Fitting an antibody Fv to a bacterial DUF2442 domain-containing protein

The surface this antibody covers on its target, a bacterial DUF2442 domain-containing protein, is largely polar. Aspartates and glutamates are spread across loops, helices and a strand, with an arginine, a proline and exposed tyrosines among them.

Target sequence: MPKIKSVKPVDKRQLRVTFECGTEKLYDCSRLLTRPEFQLLKTPAFFNSVRVDPGGYGISWNDNVDISEYELWTNGKTVTAATSPGLSVSSSPIEF

Starting antibody: VH: EVKLVESEGGLVQPGSSMKFSCTASGFSLSLRDMAWVRQVPGKGLEWVANIFENGGNTDYLDSLKSRFIISRDNAKNILYLQMSSLKSEDTATYYCARGRGKQGFWYWGQGTTLTVSS VL: DIVMTQSQKFMSTSVGDRVSVTCKASQNIGKLLAWYQQKPGQSPKALIYSASNRLSGVPDRFTGSGSGTDFTLTINNVQSEDLAYFCQQAKSSPYTFGGGTKLEIK

Here is the predicted structure of the unmutated complex.
């Protein structure tokens, strides 16, 4: 399982997650909003405060509101736009 | 506020079965690694079992996996430990715990005591 | 199985002292080590994760250090309660604990 390098909120409900292997995933938090601990994500300032946990094993907003690297990797959608046509297209079978 | 509350313990005879429940509030069990950890008098803490966030995969201390079953009811937000063929060495305080991946167990219940004695 | 050894079962100390609780892993666990405090009659409380990171609300008098196989929990300004401290490896199942170190306040 790749470790998380960085996380960026990209609208009120989505996260752009960069893994140390170079893969980027777009993770949609919308389905989490029905869960009690994730209700706070409806507040934009709280949502935007997300941080990568030390060591890259998850992201968190506080001790109770967090998402694992496993969830982000497995259920995030791989972003192909970061490999814009004609610039640096990789033919590697790894996550592109 | 996160809370984990184990069901009441008991005194049972060797060979009996027992089931502990742990009611979780303040979060949903379905996205969490959850565990049972027991504390044997005089021997400290012993990990018993995990149920993982990834669709409910389970793992057990090898010596217990033939007799103990961890499970959960996500709709009721309850974690279970089913214990069968109980032995005196299973006497311990059992804790429900919420894991944080490779970062250990951050939330613990109050514990519930099982005594296995004739 | 990864064996976690806390060689000091009991440590005598006084209020205000600085003590170091040691923990050794039988194989390299990187920094995947947690520390717990347990007061008599209470459940364990997580103090340190990933060898050196305090959980929210944990006083900075608790400091974790080490990597690989040798780990230390340093406690500054020891308080007057009987307390036990346990290490735990979080690398792989079975997620084993150290035997514990109990502070005895003199």
């Amino acid at each position: 399982m790749p470790k998380i390098k960085s996380v960026k909120p990209v609208d009120k409900r989505q996260l752009r997650v960069t893994f140390e292997c170079g893969t980027e995933k777009l993770y949609d938090c919308s389905r989490l909003l029905t869960r009690p601990e994730f209700q706070l994500l409806k507040t934009p300032a709280f949502f935007n405060s997300v941080r990568v946990d030390p060591g890259g094993y998850g992201i968190s907003w506080n001790d109770n509101v967090d998402i694992s690297e496993y969830e982000l990797w497995t259920n995030g959608k791989t972003v192909t736009a970061a490999t814009s046509p004609g610039l640096s297209v990789s033919s590697s079978p790894i996550e592109f | 506020e996160v809370k984990l509350v184990e069901s009441e313990g008991g005194l049972v005879q060797p060979g009996s079965s027992m089931k502990f429940s742990c009611t979780a509030s303040g979060f949903s069990l379905s996205l969490r690694d959850m565990a049972w950890v027991r504390q044997v008098p005089g021997k400290g803490l012993e990990w018993v079992a995990n149920i993982f966030e990834n669709g409910g995969n389970t793992d057990y201390l090898d010596s217990l996996k033939s007799r103990f079953i961890i499970s959960r009811d996500n709709a009721k937000n309850i974690l279970y430990l089913q214990m069968s063929s109980l032995k005196s060495e299973d006497t311990a305080t059992y804790y429900c715990a919420r894991g944080r991946g490779k970062q250990g167990f951050w939330y613990w219940g109050q514990g519930t005591t099982l005594t296995v004695s004739s | 199985d990864i064996v976690m050894t806390q060689s000091q079962k009991f440590m005598s100390t006084s209020v205000g002292d600085r003590v170091s609780v040691t923990c050794k892993a039988s194989q390299n666990i990187g920094k995947l080590l947690a520390w717990y405090q347990q007061k008599p009659g209470q459940s364990p409380k997580a103090l340190i994760y990933s060898a050196s990171n305090r959980l929210s609300g944990v006083p900075d008098r608790f400091t974790g250090s080490g990597s690989g196989t040798d780990f230390t929990l340093t406690i500054n300004n020891v308080q007057s309660e009987d307390l036990a401290y346990f290490c735990q490896q979080a690398k792989s199942s079975p997620y084993t604990f150290g035997g514990g170190t109990k502070l005895e306040i003199k």

Every structure and binding effect described here is predicted by computation rather than measured. Antibody residues are labelled heavy or light and numbered sequentially along each chain.

Provided phenylalanine stands in place of heavy Trp106, the antibody's hold on the target is predicted to tighten. Both rings rest against target Asp63 from CDR-H3, so the difference may lie around them: heavy Arg100 gains a hydrogen bond to the backbone of target Asn62, and heavy Tyr107 meets target Asn64. The smaller ring plausibly lets its neighbours settle. This mutant becomes the running best.

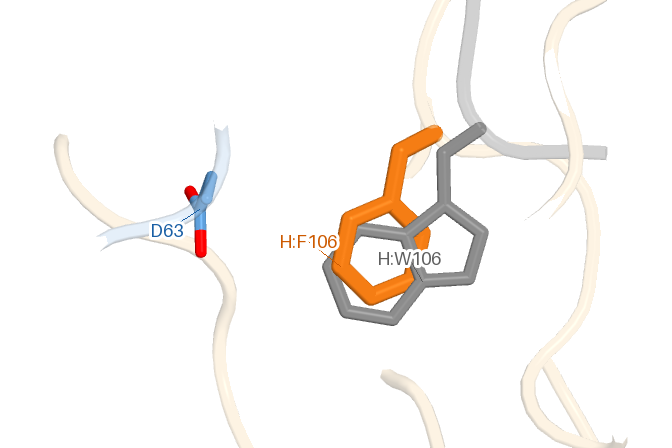
Phenylalanine in place of heavy Trp106 beside target Asp63, with the old side chain gray, the new one orange and the target blue. Each close-up shows one of several predicted models, with close polar atoms joined by dashes; some don't hold up in repeat predictions, and the text doesn't count them.

Against the running best, tyrosine in place of light Asn53 likely wins on predicted binding. The CDR-L2 asparagine only grazes target Pro54, whereas tyrosine lies against it. Aromatic faces pair well with proline rings, which may outweigh a lost hydrogen bond between heavy Gln103 and target Asp53. The replacement is kept.

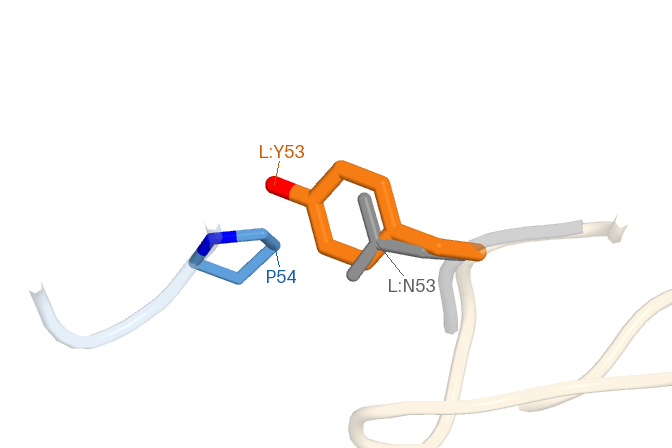
Tyrosine in place of light Asn53, beside target Pro54.

The mutant with glutamine, tyrosine and aspartate in place of heavy Glu53, Asn54 and Lys102 is predicted to bind far less tightly than the running best. The original residues touch target Ser68, Tyr70 and Tyr57, but the mutant cannot be placed reliably, so its contacts are unknown. Reversing the lysine's charge near an acidic surface is one possible cause. All three are dropped.

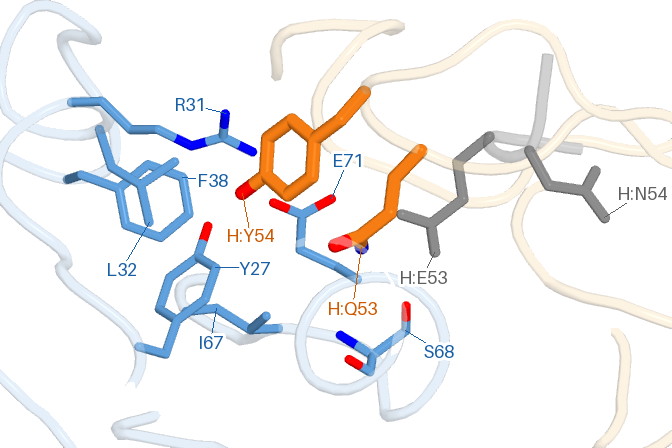
Glutamine and tyrosine in place of heavy Glu53 and Asn54, with target residues including Phe38, Ser68 and Glu71.

With threonine in place of light Ser93, the modelled hold stays about the same. Neither side chain makes lasting contact from this CDR-L3 position, and losing a hydrogen bond from heavy Tyr107 to the backbone of target Asp63 has no evident cost. Serine stays.

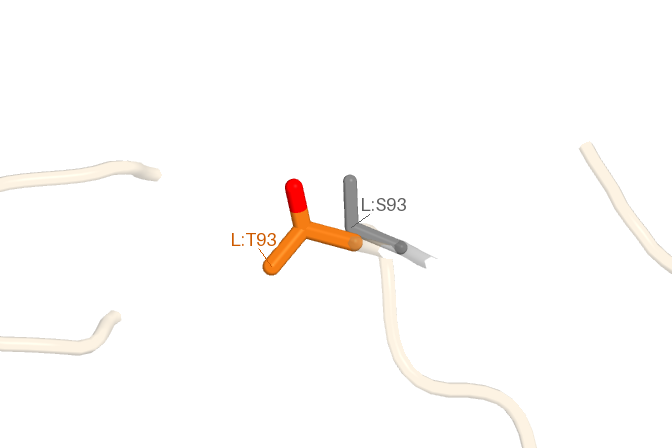
Threonine in place of light Ser93, with no target residue close enough to draw.

Against the running best, aspartate in place of heavy Ser30, with lysines in place of heavy Asn57 and Gly101, is expected to win on binding. In CDR-H1, Asp30 turns a hydrogen bond with target Arg35 into a salt bridge. Heavy positions 57 and 101 previously have no stable contact. Now Lys57 skims the target's C-terminal tail, while Lys101 reaches target Ser68, Glu69 and Phe96 and hydrogen-bonds to the backbone of Glu95. Heavy Phe52 also meets the tail. Charge pairing and added reach could both help, and all three replacements are carried forward.

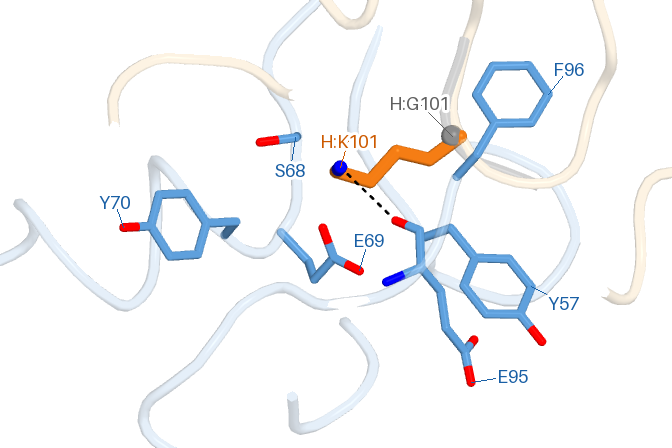
Lysine in place of heavy Gly101, among target Ser68, Glu69, Glu95 and Phe96.

A mutant with proline in place of heavy Lys102, glutamate in place of heavy Tyr107 and isoleucine in place of light Tyr95 has far weaker predicted binding. Proline still touches target Tyr57 but gives up the salt bridge to Glu95 and the backbone hydrogen bond with Phe96. Glutamate loses the tyrosine's packing against target Asp63 and Asn64, and isoleucine lets go of target Phe96. Any of these losses could matter, and the set is discarded.

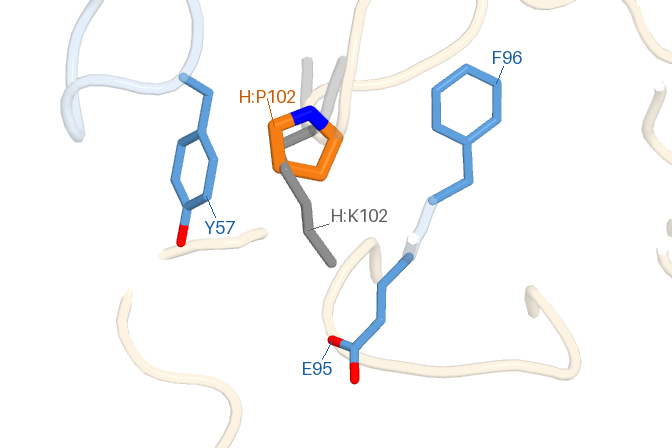
Proline in place of heavy Lys102, with target Tyr57, Glu95 and Phe96.

With tyrosine, valine and glycine in place of heavy Arg32, Glu53 and Lys102, the hold is predicted to loosen sharply. Tyrosine cannot reproduce the arginine's salt bridges to target Glu37 and Asp66, valine loses the hydrogen bond to target Ser68, and glycine abandons the tail. Removing positive charges that pair with target acids is a likely explanation. The running best stands.

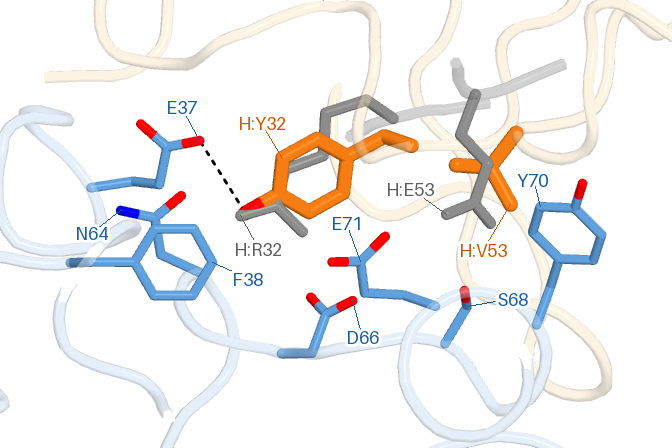
Tyrosine and valine in place of heavy Arg32 and Glu53, near target Glu37, Asp66, Ser68 and Tyr70.

Against the running best, serine in place of heavy Lys57 likely ties on computed binding and is not adopted. Both residues merely brush the tail from CDR-H2. This suggests that the earlier gain comes from heavy Asp30, Lys101 or both.

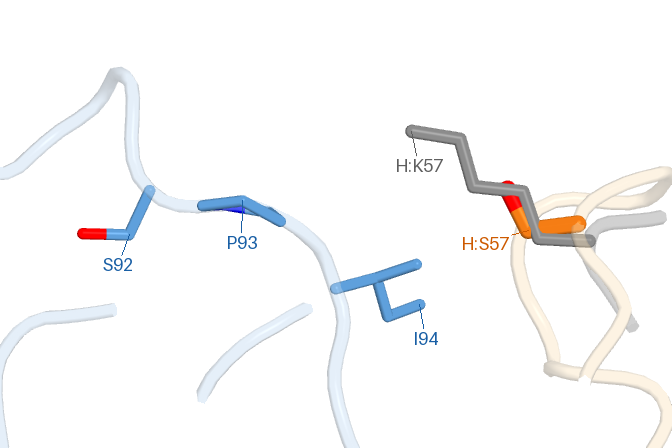
Serine in place of heavy Lys57, near target Ser92, Pro93 and Ile94.

The mutant with glutamine in place of heavy Glu53, and tyrosine and isoleucine in place of light Leu32 and Ser56, is expected to bind less tightly and is set aside. Locally, each looks attractive: glutamine trades repulsion from target Glu71 for a hydrogen bond, tyrosine sits more fully on target Tyr57, and isoleucine adds packing with target Asn62 and Asp63. Heavy Phe52 loses the tail, but the contacts do not clearly explain the result.

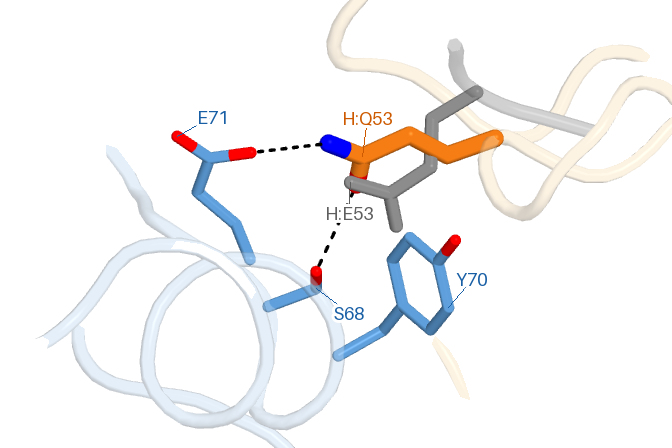
Glutamine in place of heavy Glu53, with target Ser68, Tyr70 and Glu71.

Given asparagine in place of heavy Gly26, the predicted hold changes little. Either residue only skirts target Pro36 and Glu37 from CDR-H1, so the added side chain apparently finds little to do. Glycine stays.

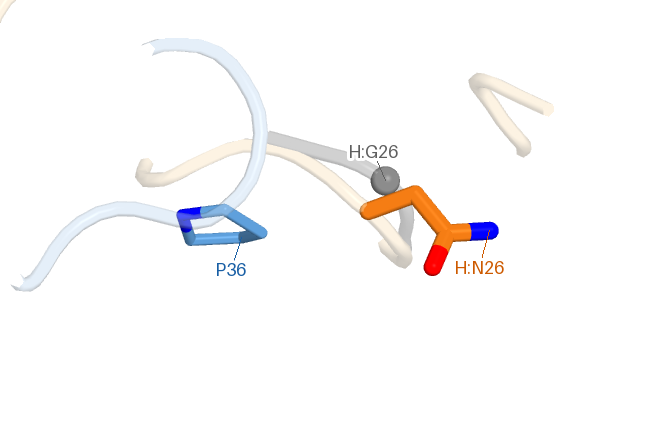
Asparagine in place of heavy Gly26, near target Pro36.

Against the running best, tyrosine and serine in place of heavy Phe52 and Lys57, with threonine in place of light Ser93, give a predicted tie. None of the new residues keeps steady contact. The phenylalanine's packing against the tail disappears, as does the salt bridge from heavy Lys102 to target Glu95, so these tail contacts may be worth less than they appear. Nothing is carried forward.

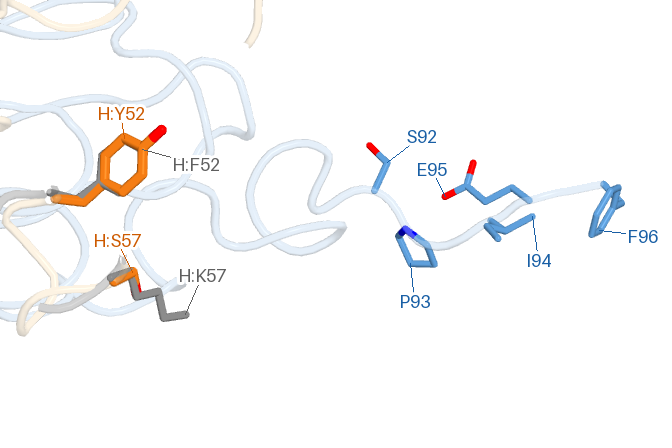
Tyrosine and serine in place of heavy Phe52 and Lys57, beside target Ser92 through Phe96.

With tryptophan in place of heavy Tyr107, the mutant is modelled to bind about as tightly as the running best. The larger ring still covers target Asp63 and Asn64 but lacks the hydrogen bond to the Asn64 backbone, suggesting that packing is the main job here. Tyrosine stays.

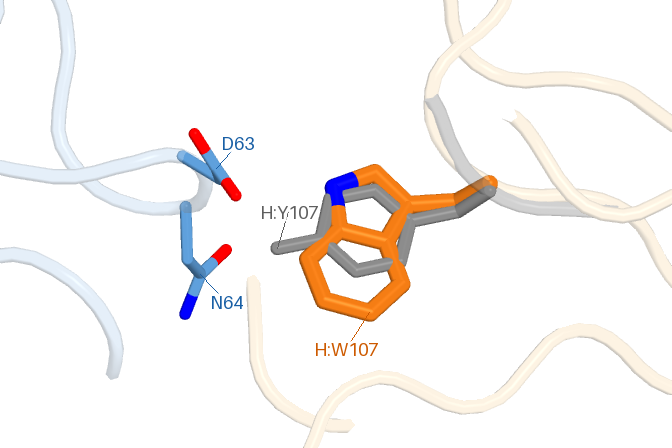
Tryptophan in place of heavy Tyr107, beside target Asp63 and Asn64.

When leucine, phenylalanine and tryptophan stand in place of heavy Phe27, Ser28 and Tyr107, the hold is expected to loosen. Leucine still meets target Glu37, and phenylalanine adds target Pro36 to the serine's contacts. However, tryptophan leaves target Asp63, and a hydrogen bond from heavy Arg98 shifts from the backbone of target Asn64 to that of Asp63. Since tryptophan alone ties, suspicion falls on the CDR-H1 pair or the combination. None is kept.

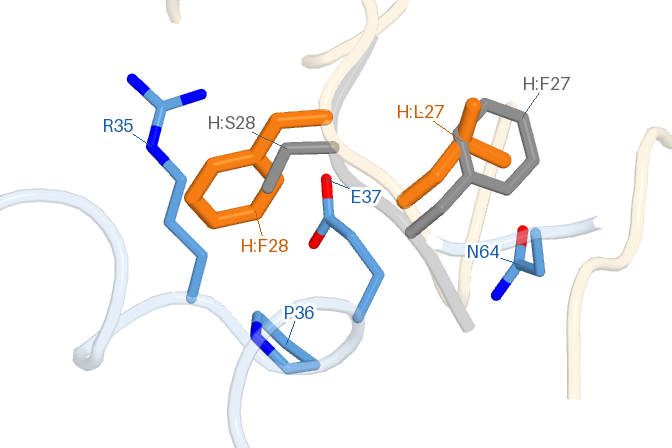
Leucine and phenylalanine in place of heavy Phe27 and Ser28, near target Arg35, Pro36 and Glu37.

Against the running best, alanine in place of heavy Gly26 likely ties on predicted binding and is not adopted. Like glycine, it hardly reaches the target. Heavy Phe52 again loses the tail without apparent penalty.

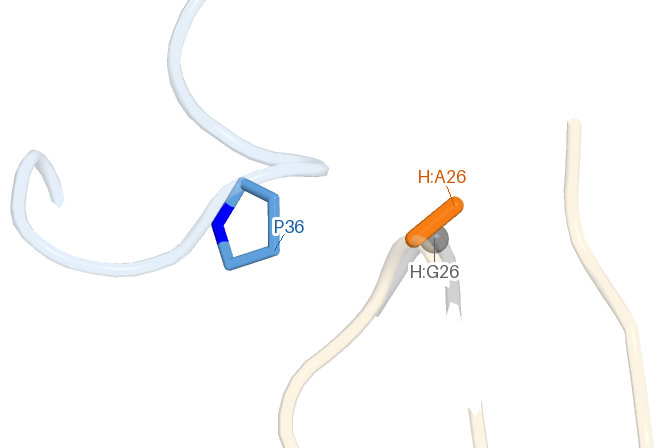
Alanine in place of heavy Gly26, near target Pro36.

The mutant with leucine in place of heavy Phe52 has about the same computed binding as the running best. Leucine lies against the same target residues, Ile94, Glu95 and Phe96, so an aromatic ring seems unnecessary. Phenylalanine stays.

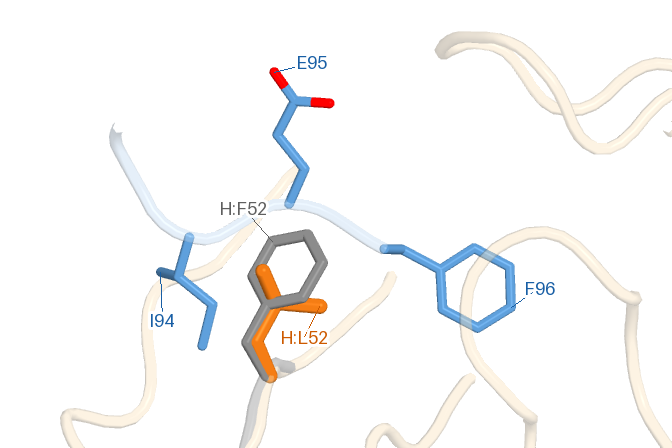
Leucine in place of heavy Phe52, beside target Ile94, Glu95 and Phe96.

The best design overall carries heavy Asp30, Lys57, Lys101 and Phe106 with light Tyr53. It is predicted to bind far better than the starting antibody, through a confidently modelled interface.

Final antibody: VH: EVKLVESEGGLVQPGSSMKFSCTASGFSLDLRDMAWVRQVPGKGLEWVANIFENGGKTDYLDSLKSRFIISRDNAKNILYLQMSSLKSEDTATYYCARGRKKQGFFYWGQGTTLTVSS VL: DIVMTQSQKFMSTSVGDRVSVTCKASQNIGKLLAWYQQKPGQSPKALIYSASYRLSGVPDRFTGSGSGTDFTLTINNVQSEDLAYFCQQAKSSPYTFGGGTKLEIK

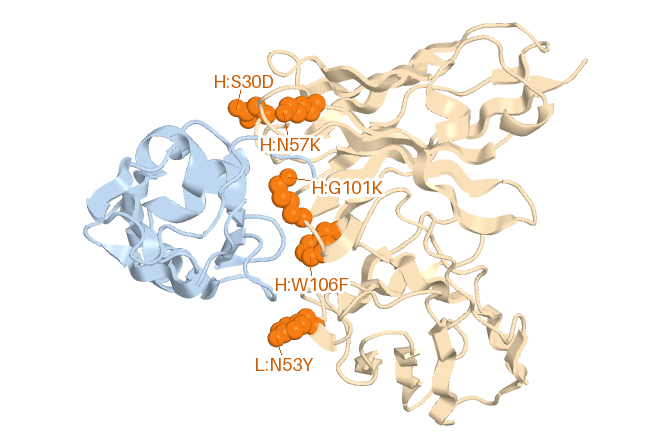
The whole final complex, with the target pale blue, the antibody pale orange and the changed side chains as orange spheres.

The predictions favor positive side chains facing this target's acids. Heavy Arg32, Arg98 and Arg100 converge on target Asp66, with further salt bridges to target Glu37 and Asp53. They also favor an acid at heavy 30, opposite target Arg35, together with lysine at heavy 101, though these two are never tested apart. The clearest individual preferences are phenylalanine over tryptophan at heavy 106 and tyrosine at light 53, against target Pro54. Heavy 107 accepts tyrosine or tryptophan, while heavy 26, 52 and 57 and light 93 tolerate the replacements tried.

The predictions discourage disturbing heavy Arg32, Glu53, Lys102 or the Phe27 and Ser28 pair, although that evidence comes entirely from combined replacements. They also give little reason to chase extra packing against the target's tail, which can come and go with little change in predicted binding.